Designing a minibinder for a nuclear transport factor 2 family protein

How can a small helical protein cover greasy side chains while also satisfying the charges and backbone groups beside them? This site, on a nuclear transport factor 2 family protein from Bacteroidota, poses that problem: its strands present leucine, methionine and phenylalanine, while nearby helical segments carry acidic and polar groups.

Target sequence: MPAKIIVAAVLTLLSFFADAQEMKFEGTHPQNPDVLKLLEREGIIMDSVTNVKERDSLRKELLSTAWFYHGIDGLPISLEGLTKRQTKNQFQMLDFKIISETLYQYETTAILISVFWQKNMDKGELRENYRSNLIVMGLENGVWKMQADIIGMNPKIKN

Starting binder, 89 residues: GFEDLKKRLLATVDGLDVVVNAKADERTIKVFQKHKAVAEKVETEDDLKEALEGLLNFANESKVAGDPEIKELKNKLIDIYIELIAALQ

Here is the predicted structure of the unmutated complex.
Amino acid sequence: MPAKIIVAAVLTLLSFFADAQEMKFEGTHPQNPDVLKLLEREGIIMDSVTNVKERDSLRKELLSTAWFYHGIDGLPISLEGLTKRQTKNQFQMLDFKIISETLYQYETTAILISVFWQKNMDKGELRENYRSNLIVMGLENGVWKMQADIIGMNPKIKN
Amino acid sequence: GFEDLKKRLLATVDGLDVVVNAKADERTIKVFQKHKAVAEKVETEDDLKEALEGLLNFANESKVAGDPEIKELKNKLIDIYIELIAALQ
Repeated sequence: MPAKIIVAAVLTLLSFFADAQEMKFEGTHPQNPDVLKLLEREGIIMDSVTNVKERDSLRKELLSTAWFYHGIDGLPISLEGLTKRQTKNQFQMLDFKIISETLYQYETTAILISVFWQKNMDKGELRENYRSNLIVMGLENGVWKMQADIIGMNPKIKN
Repeated sequence: GFEDLKKRLLATVDGLDVVVNAKADERTIKVFQKHKAVAEKVETEDDLKEALEGLLNFANESKVAGDPEIKELKNKLIDIYIELIAALQ
């Protein structure tokens, strides 16, 4: 599995500290402090823990047991499946910029939608494009959990 | 060539060393030092690629990623990396 899948999730959360636009808030319910704390904890783990095995172990506390990842193509895969998947394609993130982040808050569900620009090297090709990412969170037995990480379309948006 | 790219890498690492030691917390400094050590051991184009990839990941993912000086140094790493990949093809 190319590093971009894990890196994209990390970069989305890390943009809180870098050159991020202010997060917008939408939905049917007020901002939930526990959802914001969940996002903050995920970001701290991804920023501060460089050992992949330790990072994934700490991250599991934040994730639903039914957590899944869904890329642009193919079927959804579990965290275990994502970790096991390998790709022959070399991928290196060079640069990124968050264009927008909107948190949709509902009673027992929350969805963070991020749009970002990225520049990367993929199979020796320099690519520059936009992506969207959806992080789905839900209330499970009184505790908010990460439930899905979904890669959205590649919008054709120019700078 | 390789010697020019390596020279530019090491100059950029020196720049990063100054900024990171001045602005980052102890954990971030320790992570950076590991990347610096890799860069200092570069002897081949493959070593150079590995060092650049590690430093780019650091510059994008660490707590100092938003710092303007770090972003400027990251741009230098990007330029070196693009040139290296082009030379390897």

All structures and binding changes here are computed, not measured. Each variant edits the best design so far, called the parent sequence. Target residues are labelled as such, and all others belong to the binder.

L56, in helix 3, grazes target Q92, M93 and L94. Would the binder hold more firmly with L56Y?

Result: No, far less firmly, the prediction suggests. No reliable pose emerges, perhaps because the ring lacks room against the strand.

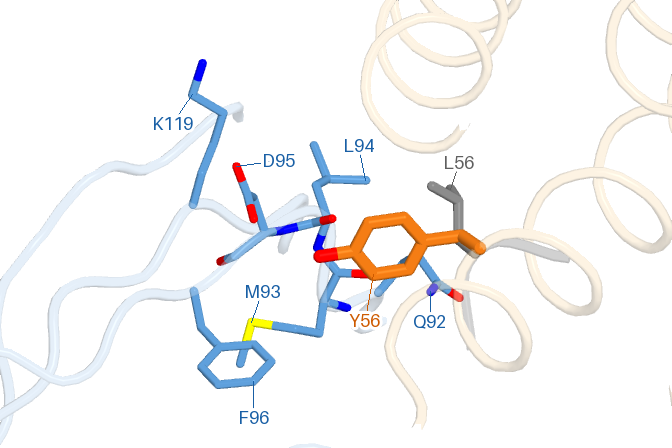
L56Y overlaid on the parent pose near target Q92, M93 and L94, with the old side chain gray, the new orange and target residues blue. Throughout, dashed lines are the polar contacts of just the one model drawn; the discussion ignores those that don't recur across predictions.

Y81, in helix 4, rests against target Q92, L94 and M121. What happens to binding with Y81K?

Result: Predicted binding deteriorates sharply, and the binder's placement becomes uncertain. A flexible, charged lysine probably cannot replace a ring on this largely nonpolar patch.

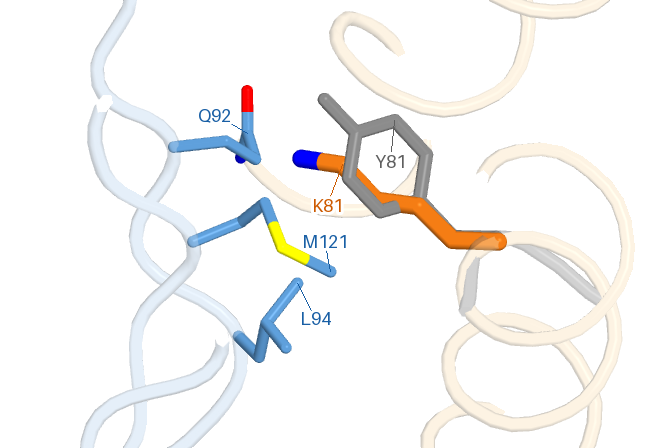
Y81K overlaid on the parent pose beside target Q92, L94 and M121.

Further along helix 4, I82 touches target L94 and L126, and I85 touches target M121. Do I82T and I85Y weaken or strengthen the grip?

Result: They weaken the modelled grip. The pose shifts and T82 has no steady partner. Y85 keeps target M121 and hydrogen-bonds to the backbone of target G124, while Q89 loses its bond there. Lost nonpolar packing may be the cost.

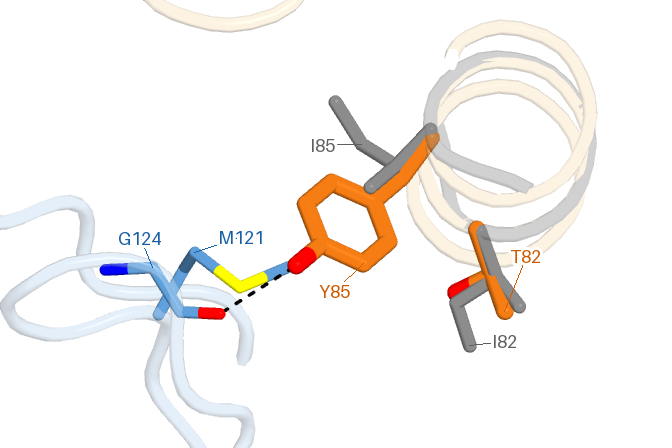
I82T and I85Y with target M121 and G124, the parent overlaid on the new pose.

A11, in helix 1, has no steady contact, and E61, in helix 3, brushes target V10 and D47. Tighter or looser after A11E and E61Y?

Result: Much tighter, as computed, and both edits enter the parent sequence. Y61 nestles against target L11, M46, D47 and F96. Helix 2 also engages: V31 and H35 meet target D47, and K34 forms a salt bridge with target E54. E11 stays unengaged, so replacing an acid near target D47 with a ring is the likelier explanation, though neither edit is isolated.

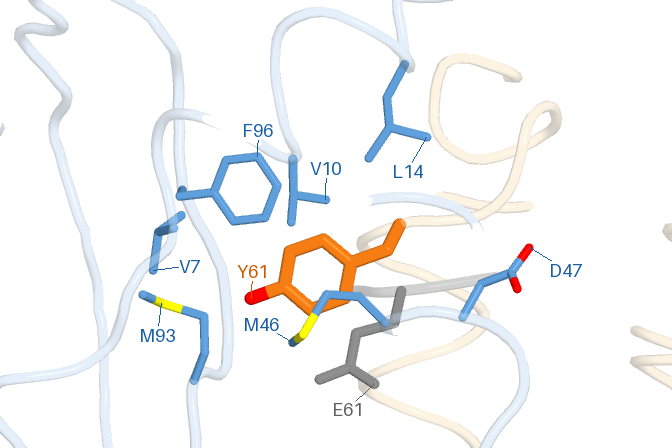
E61Y among target M46, D47, M93 and F96.

V31 lies against target D47 and S48, and Y61 against target L11, M46, D47 and F96. How do V31T and Y61F affect binding strength?

Result: Predicted strength is about the same, and the parent sequence stays. T31 keeps both partners, while F61 trades target L11 for V7. Similar shapes probably preserve the packing.

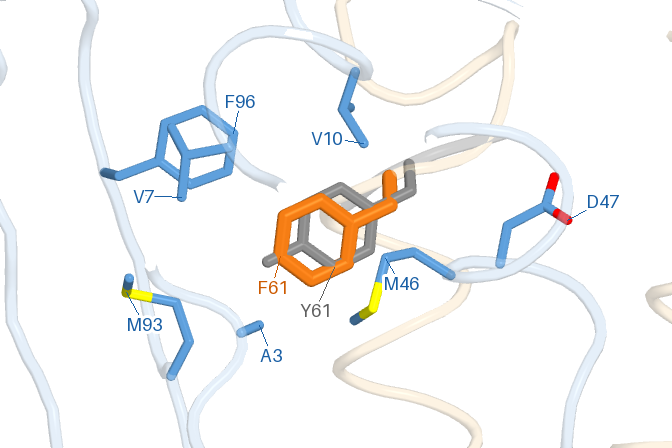
Y61F near target V7, M46, D47 and F96.

N57, in helix 3, hydrogen-bonds to target Q92, and K74, in helix 4, pairs with target D95. Would N57E and K74R give a firmer hold?

Result: No, the modelled hold is far weaker. R74 keeps the salt bridge, but E57 only skims target K4 and Q92, and several helix 2 contacts disappear. The site may prefer a neutral amide at 57.

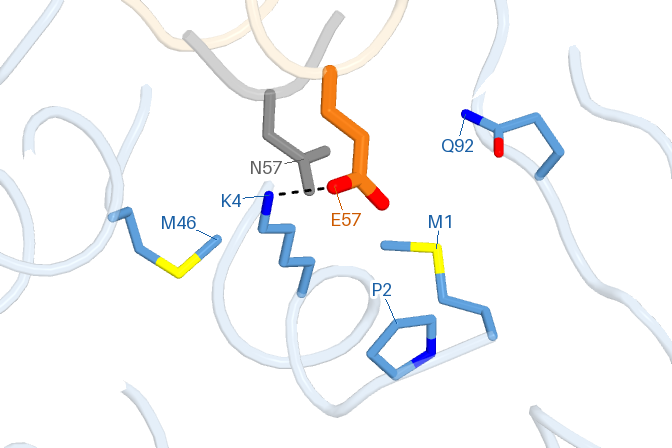
N57E near target K4, M46 and Q92.

E50, in helix 3, lightly touches target T50 and N51, and L56 skims target Q92 to L94. What happens with E50M and L56Y?

Result: Computed binding deteriorates greatly, with no dependable pose. L56Y did this alone earlier, so little can be inferred about E50M.

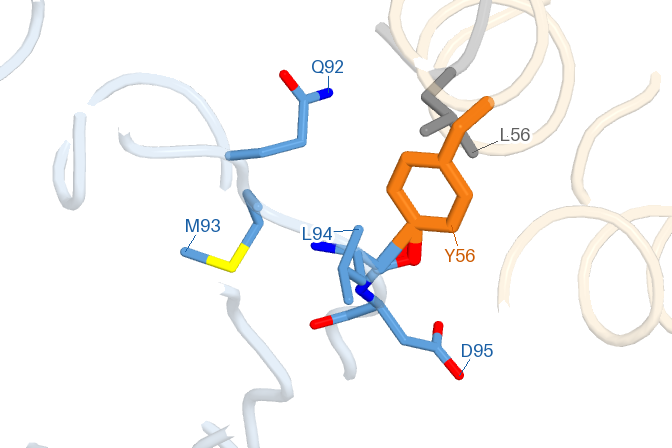
L56Y beside target Q92, M93, L94 and D95.

E53, in helix 3, leans on target Q92, while K71, in helix 4, has no steady partner in this parent sequence. Do E53S and K71I weaken or strengthen the grip?

Result: They greatly weaken the predicted grip, leaving the pose unresolved. Serine may be too short to reach its neighbor, but the edits cannot be separated.

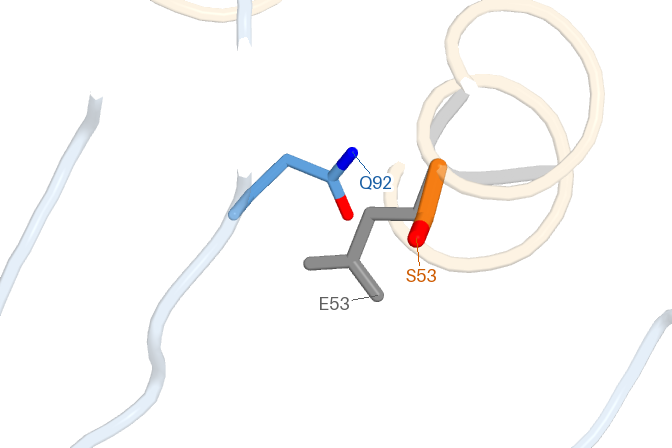
E53S overlaid on the parent pose beside target Q92.

I78, in helix 4, meets target L94, and the terminal Q89 bonds to the backbone of target G124. Tighter or looser after I78W and Q89S?

Result: Far looser in the prediction, without a trustworthy placement. Tryptophan may crowd the strand, or serine may fall short of the loop.

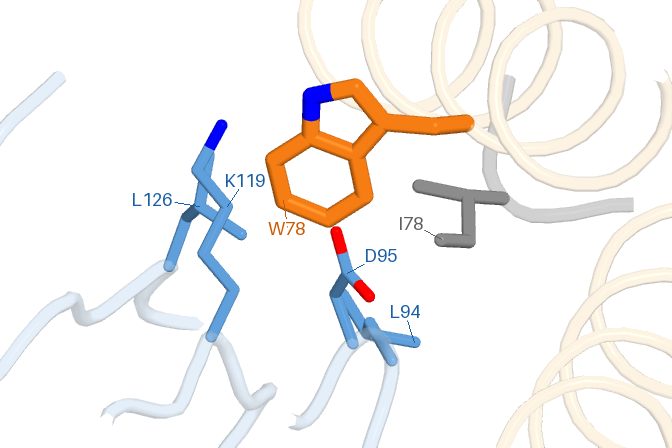
I78W near target L94, D95, K119 and L126.

Y61 covers the patch around target M46 and F96, while Q89 reaches target G124. What is the impact of Y61Q and Q89N?

Result: Expected binding strength falls steeply. The pose shifts, Q61 retains only target D47, N89 merely grazes target G124, and helix 2 loses polar contacts. Removing the ring plausibly removes an anchor.

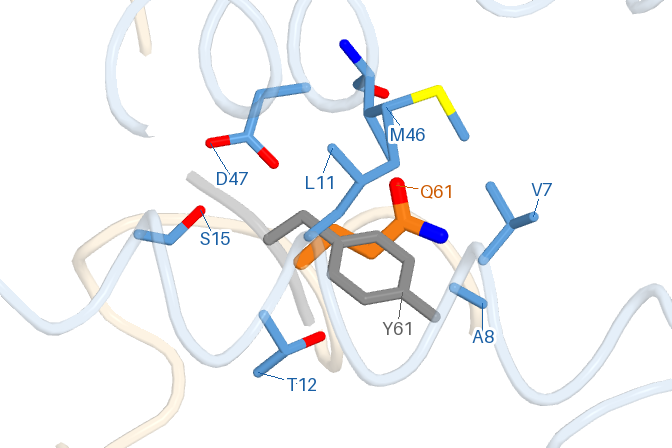
Y61Q near target L11, M46 and D47.

V31 touches target D47 and S48. N60, in helix 3, hydrogen-bonds to the backbone of target L94 and rests on target F96. Would V31L and N60Y hold more firmly?

Result: No, far less firmly as modelled. The binder sits differently, with Y60 on target I113 and L134 and L31 just reaching target D73. The larger side chains may not fit the original arrangement.

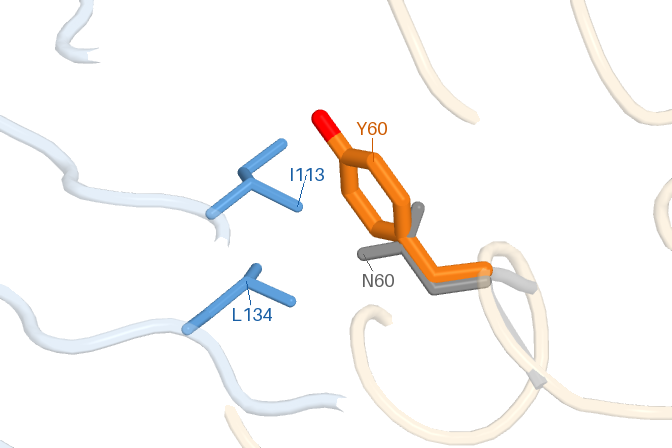
N60Y with target I113 and L134, the parent overlaid on the new pose.

K71 still lacks a steady partner. What happens to binding with the charge reversal K71E?

Result: Predicted binding improves, and K71E joins the parent sequence. H35 gains contact with target S48, and N57 bonds to the backbone of target V49. E71 itself lies near the like charge of target D95, so its own contacts do not explain the gain.

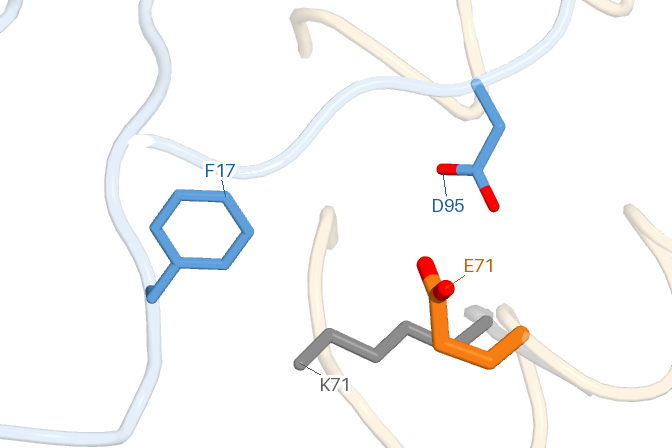
K71E with target F17 and D95.

K34 bonds to the backbone of target S48 and pairs with target E54, while the loop residue S62 touches target D47. Do K34T and S62H weaken or strengthen the grip?

Result: They weaken the computed grip severely. H62 adds hydrogen bonds to target D47, but T34 disengages, and R27 and V31 lose contacts. The new bonds apparently cannot compensate for loosening helix 2.

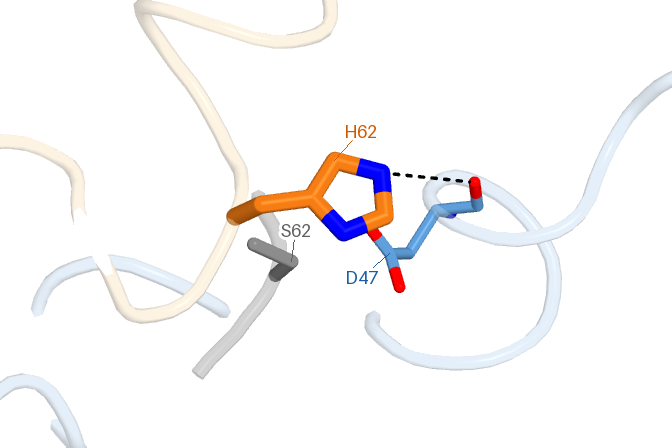
S62H beside target D47.

N60 holds the backbone of target L94 and touches target F96, while A65, in a loop, brushes target S15 and F17. Tighter or looser after N60M and A65S?

Result: Much looser, by prediction. M60 lies along target M93 to F96 without the backbone bond, S65 grazes target F17, and helix 2 loses packing. Extra surface seems a poor substitute for that bond.

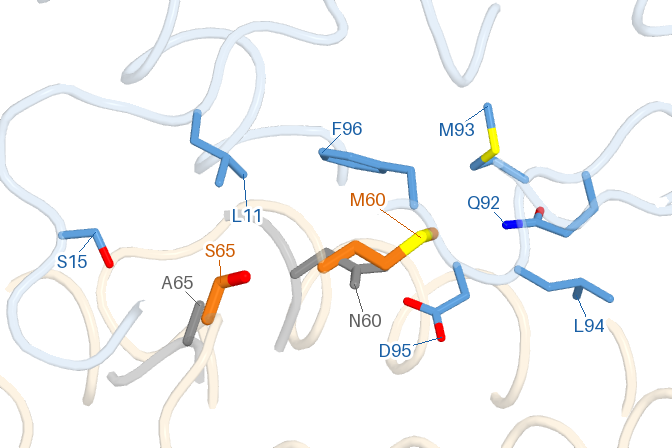
N60M and A65S with target S15, M93, L94 and F96.

F58, in helix 3, scarcely reaches target D47, and N60 contacts target L94 and F96. How do F58M and N60V affect binding strength?

Result: Modelled strength drops greatly. M58 has no steady contact, and V60 touches target M93 and L94. The missing hydrogen bond is again a plausible cause, though F58M may contribute.

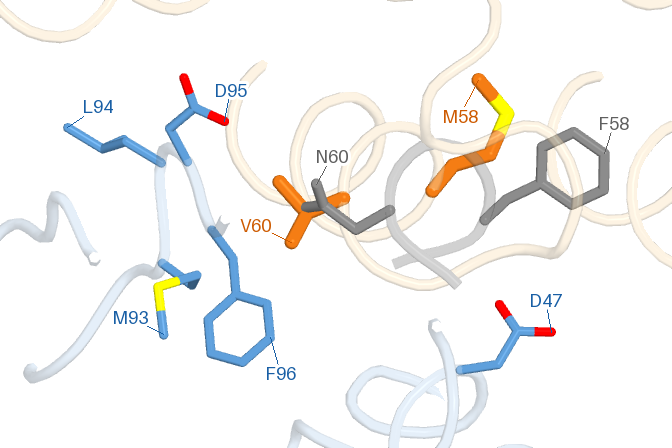
F58M and N60V with target D47, M93, L94 and F96.

Y61 now sits against target L13, M46, D47 and F96. Would Y61F alone give a firmer hold?

Result: No, the predicted hold is weaker. F61 keeps the same partners, so contacts do not explain the loss. Since Y61F with V31T was neutral in an earlier parent sequence, the hydroxyl's value may depend on context.

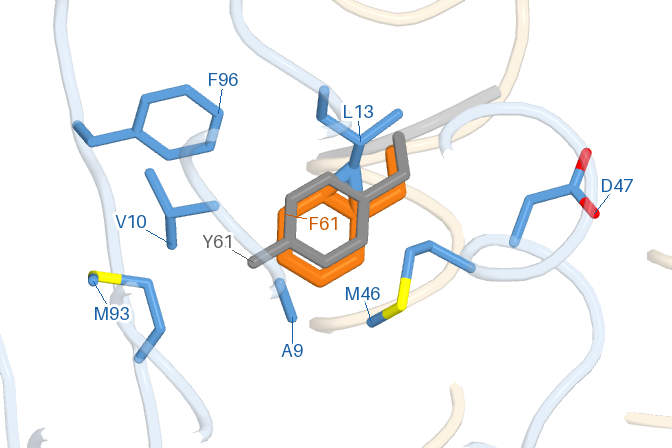
Y61F among target L13, M46, D47 and F96.

E53 rests against target Q92. What happens to binding with E53Q?

Result: Computed binding stays roughly level, and the edit is not kept. Q53 touches target N89 and Q92, and K49 and L56 gain contacts without evident benefit. Length may matter more than charge at 53.

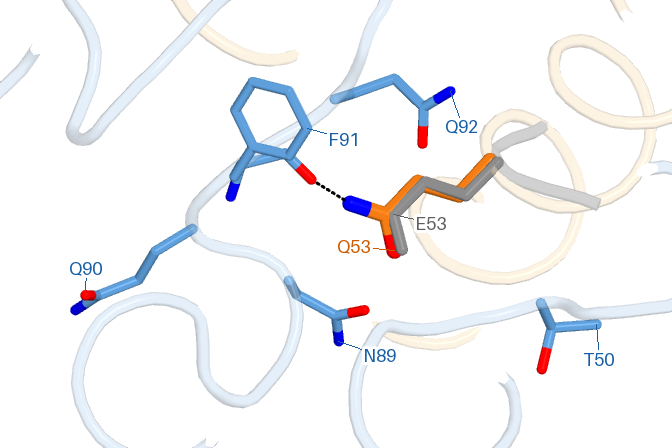
E53Q near target N89 and Q92.

I82 lies against target L94 and L126. Does I82D weaken or strengthen the grip?

Result: It greatly weakens the expected grip. D82 only brushes target L94 and K119, while N57 and Q89 lose their bonds to the target backbone. Like threonine earlier, aspartate is probably too small and polar for these leucines.

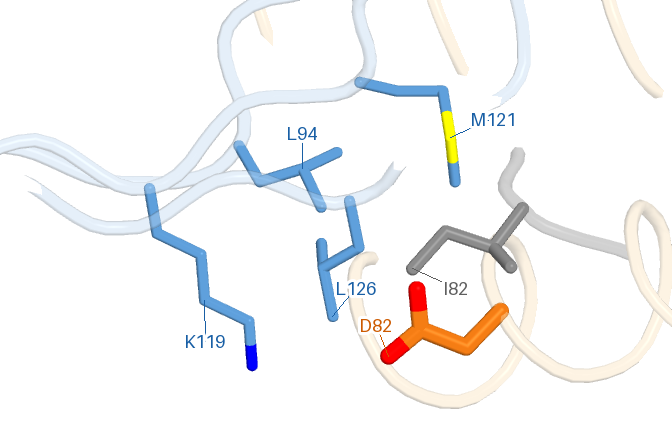
I82D near target L94, K119, M121 and L126.

The best design carries A11E, E61Y and K71E. Its interface is confidently modelled, and it is predicted to bind far better than the starting binder.

Final sequence: GFEDLKKRLLETVDGLDVVVNAKADERTIKVFQKHKAVAEKVETEDDLKEALEGLLNFANYSKVAGDPEIEELKNKLIDIYIELIAALQ

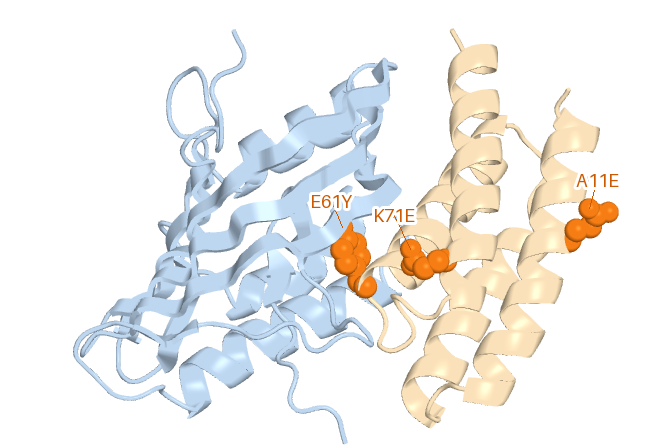
The final complex, with the target pale blue, the binder pale orange and the side chains changed by A11E, E61Y and K71E as orange spheres.

The predictions favor a binder that covers two nonpolar patches. One, around target M46 and F96, takes an aromatic ring at 61, preferably tyrosine. The other, formed by target L94, M121 and L126, takes Y81 and the isoleucines at 78, 82 and 85, with the clearest evidence at 81 and 82.

Around these patches, the favored design keeps amides at 57, 60 and 89 to hydrogen-bond to the target backbone. R27, K34 and K74 pair with target D47, E54 and D95 respectively, and V31 and H35 cover target D47 and S48, although none of these roles is tested singly. Position 53 accepts glutamate or glutamine, and 71 prefers glutamate to lysine for unclear reasons.

The predictions disfavor tyrosine at 56 and charges at 81 or 82. Paired edits also caution against bulk at 78, shortening K34, and trading the hydrogen bond of N60 for more packing.